# Mutations in a minibinder against a Bacteroidota HsdR N-terminal domain protein

The starting design was a helical minibinder of 91 residues, set against a helix and the neighbouring strands and loops of its target, a type I restriction enzyme HsdR N-terminal domain-containing protein from Bacteroidota. All structures and outcomes described here were computed, and none has been tested experimentally.

Target sequence: MNGDGATLDLPDHGLKTKHGPDGPLVFDPARRKWVALTPEEWVRQHFLAHLVYDLGCPLALIGVEQSLRLNGRAKRADIVVHDREGSPLLLVECKAPGVRLDRSVFEQAARYNVVFHVRYLIVTNGRTHYCCLVDHEQGAVTFLPRLPDYATMGSARA

Starting design: MEVIERLFEALREEKEESPESEEFIDESIEILENVQEAVEKGVFDEELKRNLRILRFFLAILFGLENPENEVLKDMDRLRREVEEMDRESQ

A model of the two together, with the target as the first chain:
Amino acid sequence: MNGDGATLDLPDHGLKTKHGPDGPLVFDPARRKWVALTPEEWVRQHFLAHLVYDLGCPLALIGVEQSLRLNGRAKRADIVVHDREGSPLLLVECKAPGVRLDRSVFEQAARYNVVFHVRYLIVTNGRTHYCCLVDHEQGAVTFLPRLPDYATMGSARA
Amino acid sequence: MEVIERLFEALREEKEESPESEEFIDESIEILENVQEAVEKGVFDEELKRNLRILRFFLAILFGLENPENEVLKDMDRLRREVEEMDRESQ
């Protein structure tokens, strides 16, 4: 049984796990280290693998738990995917599978997006995924039925 | 501006109905207060433009996720138009 045992609506790409001195660990290839395998981390790592292997996002352009400052306070964004010019393109906010995705999770993501100005915003608990296209000039949010692949996300739509 | 008063009322009502969103709503109110102050002083700069964009996005989250035609968003769009008109007239 890997992680917390949760079944996710995400592809299984064979995440690396092991037992550590303080509990189970999962390998994070973006941060290049073993991290505690919590329910939320399980979702994050599955989504990271999905971005890389299914959607073609270059691993080198993905930041995991990326630090930022908002109103003078330090915050961390779960996953940020950058375009080939190095600008933030997609922000993913991950929650544990048992967490209901409601307005408060979108509020959290919106506050981070003040800093990142991404074109795509995803909120996920690994079983339900909301994908949003953001128009910063209009302050508008459009829900998409699915996240497009990396090439499409980076096309001249911006 | 009458539209600003309606937006404050909507945010205060939402704060009472949704205590779990209190911090996000308070941030939205603070941004609206900054917008109000800039308009009252006739200061139409890049900070005002940025605050209007951020406020619109926050209101879309608070009021528009299930209903993009929400009256609060229509009021916000009216505010943006009125500020643009005042900016043009302030040359």

The binder's third helix and the following loop laid Ile54, Phe57, Phe58, Ile61 and Leu65 across a largely nonpolar target surface that included Phe106, Ala110, Val114 and Val141. Binder residues Glu14, Ser18 and Ser21 gathered around the target's Arg103, while Glu23, Phe24 and Glu27 met its Arg111. From the fourth helix, Arg80 reached the target backbone at Glu137 and Gln138.

Each candidate was made by mutating the baseline, meaning the best binder obtained up to that point.

## Tyrosine in place of Phe57

Tyrosine in place of Phe57, in the third helix, gave a predicted gain. The ring kept its contacts with the target's Ala110, Asn113, Val134 and Val141 and added a hydrogen bond to Asn113, although the binder's Leu65 lost contact with target Arg103. The hydroxyl probably helped by supplying a polar partner without sacrificing aromatic packing. This candidate became the baseline.

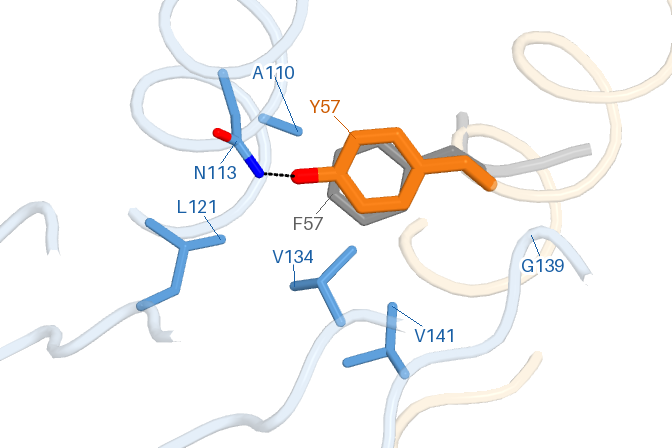
Tyrosine (orange) in place of Phe57 (gray), with target residues Ala110, Asn113, Leu121, Val134, Gly139 and Val141 in blue. In every panel, a dashed line is a polar contact in that particular model; the description keeps to bonds found in a majority of the models.

## Histidine in place of Phe24

With histidine in place of Phe24, in the second helix, predicted binding was weaker. Histidine still touched the target's Glu107 and Arg111 and formed a hydrogen bond to the latter, but both it and the binder's Phe58 lost contact with target Ala110. New contacts elsewhere apparently could not offset the poorer nonpolar cover of that alanine, and Phe24 was retained.

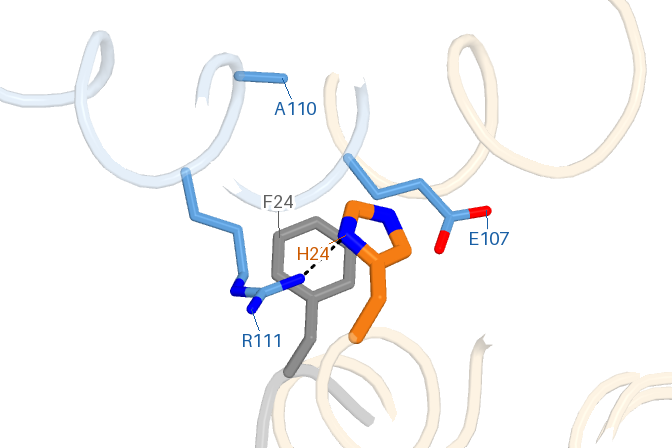
Histidine in place of Phe24, beside the target's Glu107, Ala110 and Arg111.

## Lysines in place of Glu13 and Glu22

Lysines in place of Glu13 and Glu22, in the first and second helices, were predicted to be beneficial. Neither position made a lasting contact with the target before or after, so the contacts did not explain the gain. Altered overall charge or interactions within the binder may have contributed. Both mutations were carried forward.

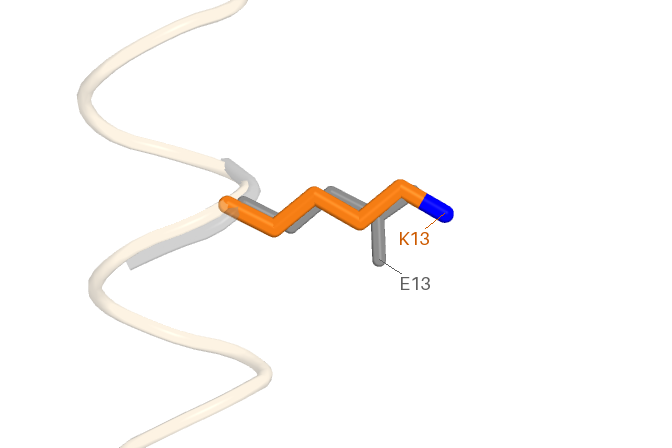
Lysine in place of Glu13, with no target residue near enough to be drawn.

## Lysine in place of Ser21, leucine in place of Arg80

Lysine in place of Ser21, together with leucine in place of Arg80, caused a large predicted loss. In the baseline, the loop serine had hydrogen-bonded to the target's Arg103 and Glu107, and the arginine to the target backbone at Glu137 and Gln138. The candidate could not be placed reliably on the target and was dropped. Disruption of either polar site could have been responsible.

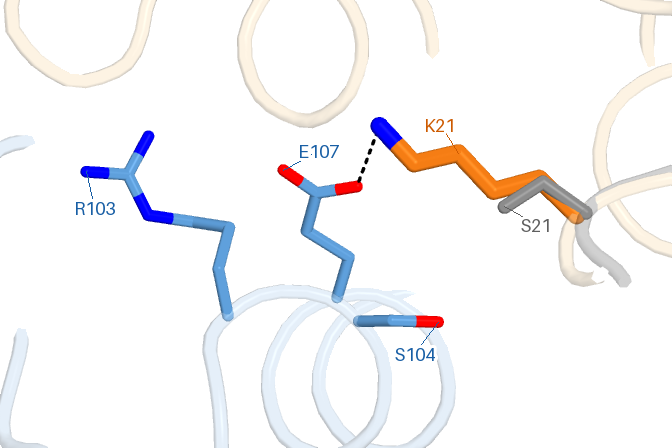
Lysine in place of Ser21, with target residues Arg103, Ser104 and Glu107.

## Glycine in place of Ala60, isoleucine in place of Leu62

Predicted affinity decreased sharply with glycine in place of Ala60 and isoleucine in place of Leu62, both in the third helix. Position 60 only grazed the target in either form. Isoleucine kept the backbone hydrogen bond to target Arg103 but lost leucine's packing against it. Although some contacts appeared elsewhere, the binder's Arg56 and Arg80 lost their hydrogen bonds to target Gly139 and Glu137, respectively. Both new residues favor helices less than those they replaced, which may have unsettled this segment. Neither was kept.

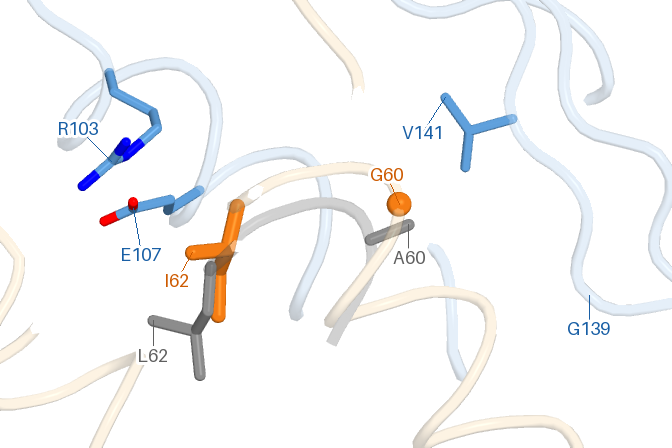
Isoleucine in place of Leu62 and glycine in place of Ala60, with the target's Arg103, Glu107, Gly139 and Val141.

## Glutamine in place of Glu27

Glutamine in place of Glu27, in the second helix, was predicted to be deleterious. The baseline glutamate lay against target Arg111, formed a salt bridge with it and hydrogen-bonded to target Asn71. Glutamine made only a hydrogen bond to Arg111. Because the side chains are similar in size, the result suggested that the negative charge mattered. The baseline was unchanged.

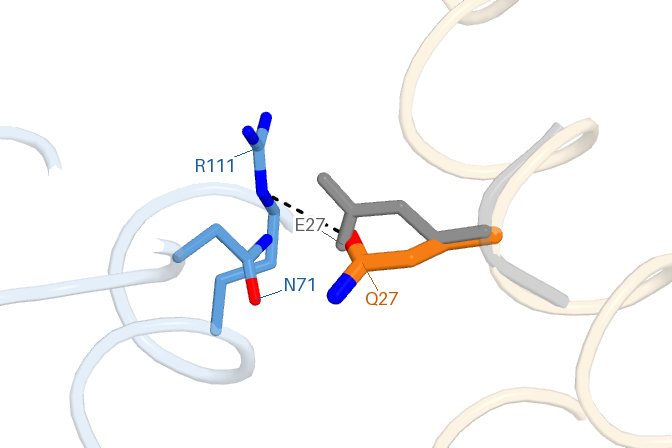
Glutamine in place of Glu27, near the target's Asn71 and Arg111.

## Tryptophan in place of Ser18

Predicted binding was much weaker with tryptophan in place of Ser18, in the loop after the first helix. The serine's hydrogen bond to target Arg103 gave way to packing against the same residue. An indole can stack favorably on arginine, but this loop seemed better served by a small hydrogen-bonding group, and the serine stayed.

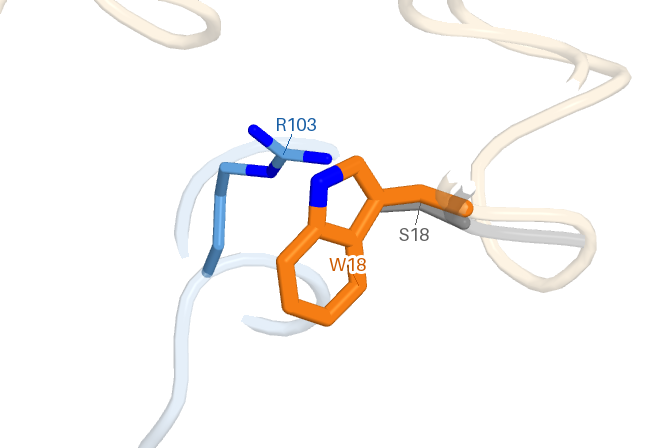
Tryptophan in place of Ser18, next to target Arg103.

## Aspartate in place of Glu27, alanine in place of Ser90

Aspartate in place of Glu27, combined with alanine in place of Ser90, produced a predicted loss. Aspartate preserved the salt bridge to target Arg111 but lost the packing against it and the hydrogen bond to target Asn71. Position 90, in the fourth helix, had no persistent target contact either way. The shorter reach of aspartate was therefore the likelier cause, though it was not tested alone. Both mutations were discarded.

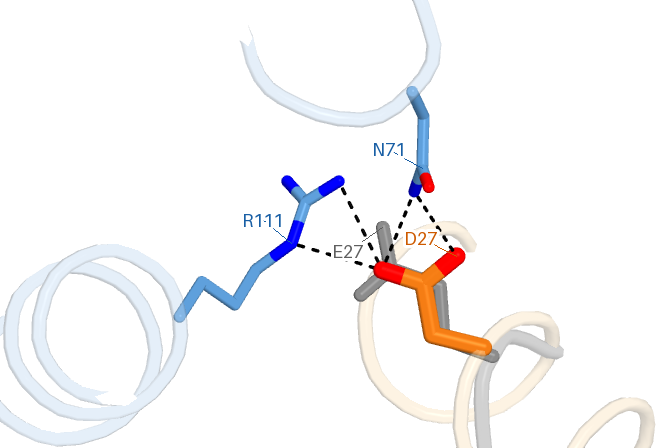
Aspartate in place of Glu27, with target residues Asn71 and Arg111.

## Leucine in place of Phe24, aspartate in place of Arg80

The candidate with leucine in place of Phe24 and aspartate in place of Arg80 showed a large decrease in predicted affinity. Leucine, like histidine earlier, failed to reach target Ala110. Aspartate, which is short and cannot donate arginine's hydrogen bonds, no longer engaged the target. The binder's Ser18, Glu27 and Arg56 also lost hydrogen bonds across the interface. The damage could not be apportioned between the mutations, and neither was adopted.

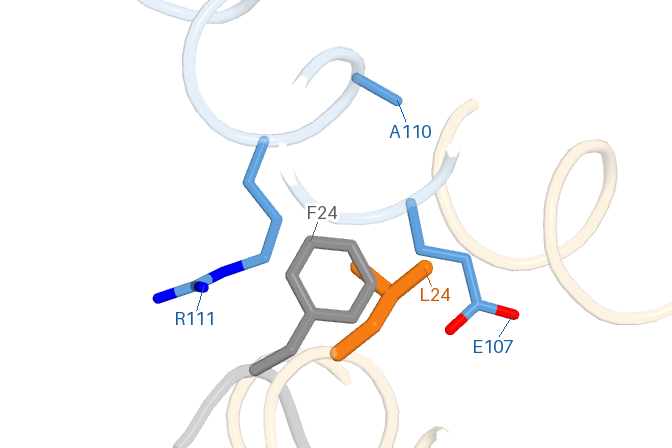
Leucine in place of Phe24, beside target residues Glu107, Ala110 and Arg111.

## Leucine in place of Ser21

Leucine in place of Ser21 was predicted to be strongly deleterious. No dependable bound arrangement emerged, so the new contacts could not be assessed. Leucine lacks the hydroxyl that had linked the target's Arg103 and Glu107 and, like the lysine tried earlier, is much larger than serine. The site probably required a small polar residue, and Ser21 remained.

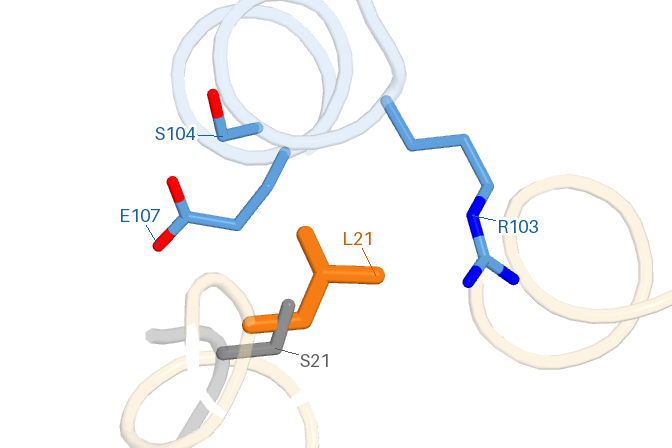
Leucine in place of Ser21, with the target's Arg103, Ser104 and Glu107.

## Tyrosine in place of Ile61, histidine in place of Arg80

Tyrosine in place of Ile61 and histidine in place of Arg80 together made predicted binding far weaker. The binder's position on the target became uncertain. In the baseline, Ile61 had nestled against the target's Phe106, Glu107 and Ala110, where tyrosine may have been too bulky. Histidine may also have been too short to reach the backbone that Arg80 had bound. The pair was set aside.

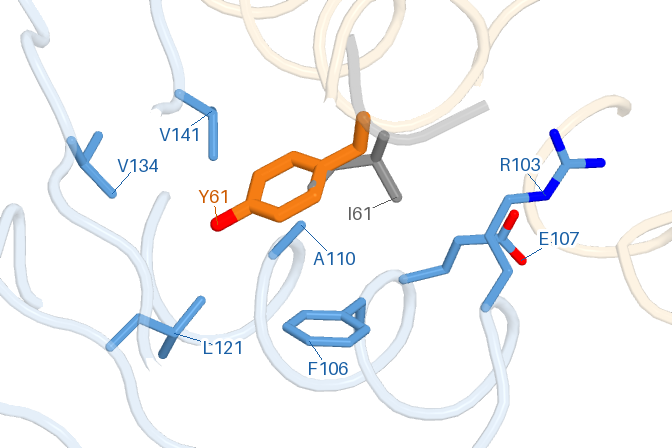
Tyrosine in place of Ile61, among target residues including Phe106, Glu107, Ala110 and Val141.

## Arginine in place of Ile61

A large predicted loss followed from arginine in place of Ile61. Again the complex could not be modelled with confidence. The mutation put a long, charged side chain where isoleucine had covered the target's Phe106 and Ala110, and burying it there would probably be costly. Ile61 was kept.

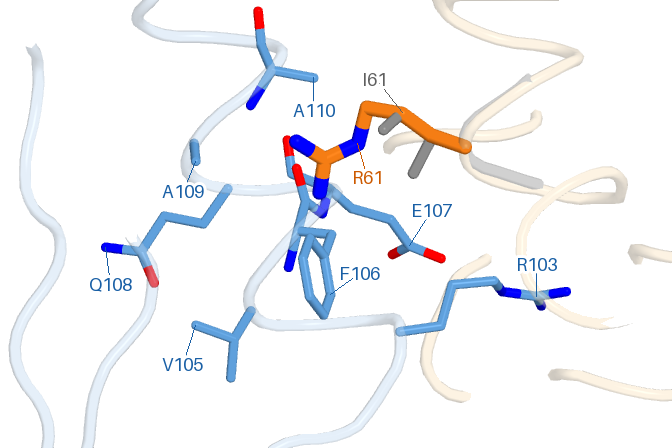
Arginine in place of Ile61, laid onto the baseline's pose, with target residues including Arg103, Phe106, Glu107 and Ala110.

## Arginine in place of Glu14, glutamate in place of Ser18

With arginine in place of Glu14 and glutamate in place of Ser18, predicted affinity decreased steeply. The salt bridge from the first helix to target Arg103 was replaced by a close approach of positive charges. Glu18 formed its own salt bridge to Arg103, but the binder's Ser21 lost its hydrogen bond to that residue. Repulsion and a disturbed loop plausibly outweighed the new pairing, and the baseline stood.

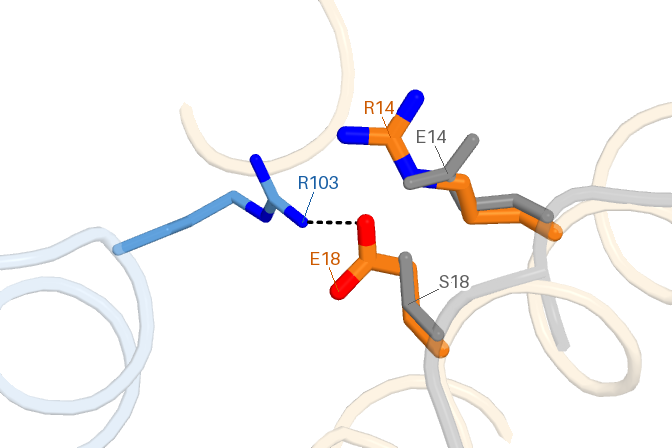
Glutamate in place of Ser18 and arginine in place of Glu14, around target Arg103.

## Isoleucine in place of Val39, glutamine in place of Arg53

Isoleucine in place of Val39, with glutamine in place of Arg53, increased predicted affinity. Position 39, in the second helix, made no sustained target contact. Glutamine, in the third helix, rested against target Glu137, as the arginine had in the baseline. The contacts thus offered no explanation, and neither mutation could be credited alone. Both entered the baseline.

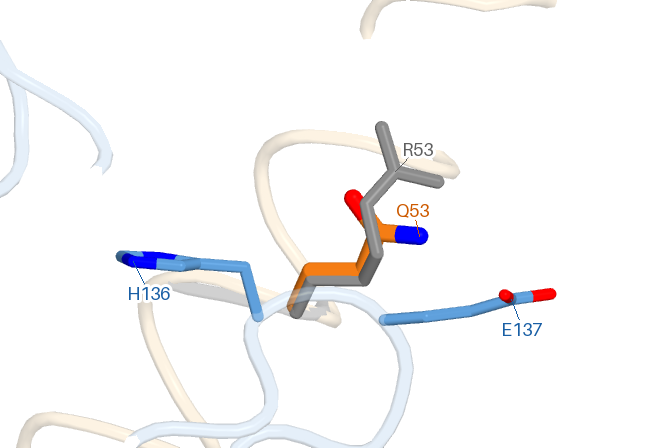
Glutamine in place of Arg53, near the target's His136 and Glu137.

## Valine in place of Gln53, alanine in place of Leu62

Valine in place of Gln53 and alanine in place of Leu62 were jointly predicted to be highly deleterious. Valine touched the target's His136 instead of Glu137. Alanine, like isoleucine before it, kept the backbone hydrogen bond to target Arg103 but lost the packing. The binder's Glu27 and Phe58 also lost their respective contacts with target Asn71 and Arg111. The recurring pattern suggested that leucine's shape mattered, although position 62 was never mutated alone. Neither mutation was retained.

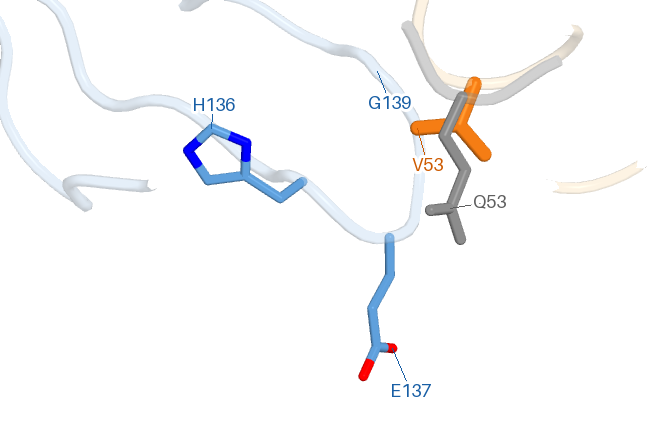
Valine in place of Gln53, with target residues His136, Glu137 and Gly139.

## The resulting design

The best design overall carried lysines in place of Glu13 and Glu22, isoleucine in place of Val39, glutamine in place of Arg53 and tyrosine in place of Phe57. Its predicted binding was much stronger than that of the starting design, and its interface was modelled with confidence.

Final design: MEVIERLFEALRKEKEESPESKEFIDESIEILENVQEAIEKGVFDEELKRNLQILRYFLAILFGLENPENEVLKDMDRLRREVEEMDRESQ

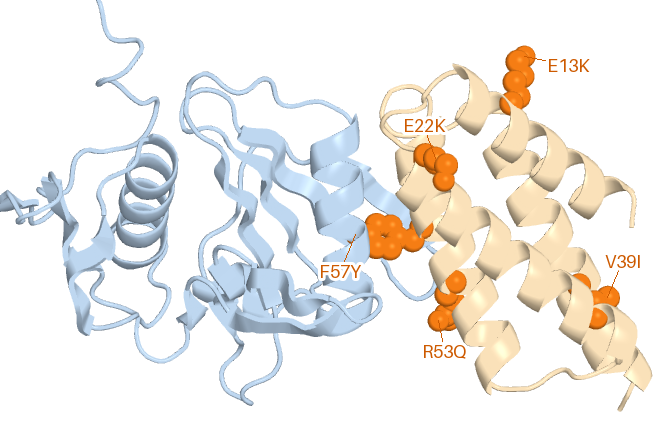
The final complex, with the target in pale blue, the binder in pale orange and side chains that differ from the start as orange spheres.

## What the predictions favored

On the target's nonpolar surface, the predictions favored a compact hydrophobic residue at binder position 61, phenylalanine at 24 to cover target Ala110, and tyrosine at 57 to combine packing with a hydrogen bond to target Asn113. The binder's Ile54, Phe58 and Leu65 completed this face but were not varied.

The target's arginines appeared to need partners matched in both chemistry and size. Arg103 was best served by an acid at binder position 14, small hydroxyl side chains at 18 and 21, and probably leucine at 62. Arg111 favored glutamate at binder position 27, which offered both charge and the reach to target Asn71. The binder's Arg80 also seemed worth preserving for its hydrogen bonds to the target backbone, although it was only changed alongside other residues.

The predictions argued against bulky residues at binder positions 18 and 21, a positive charge at 14, a large or charged side chain at 61, a smaller one at 24, and a neutral or shortened one at 27.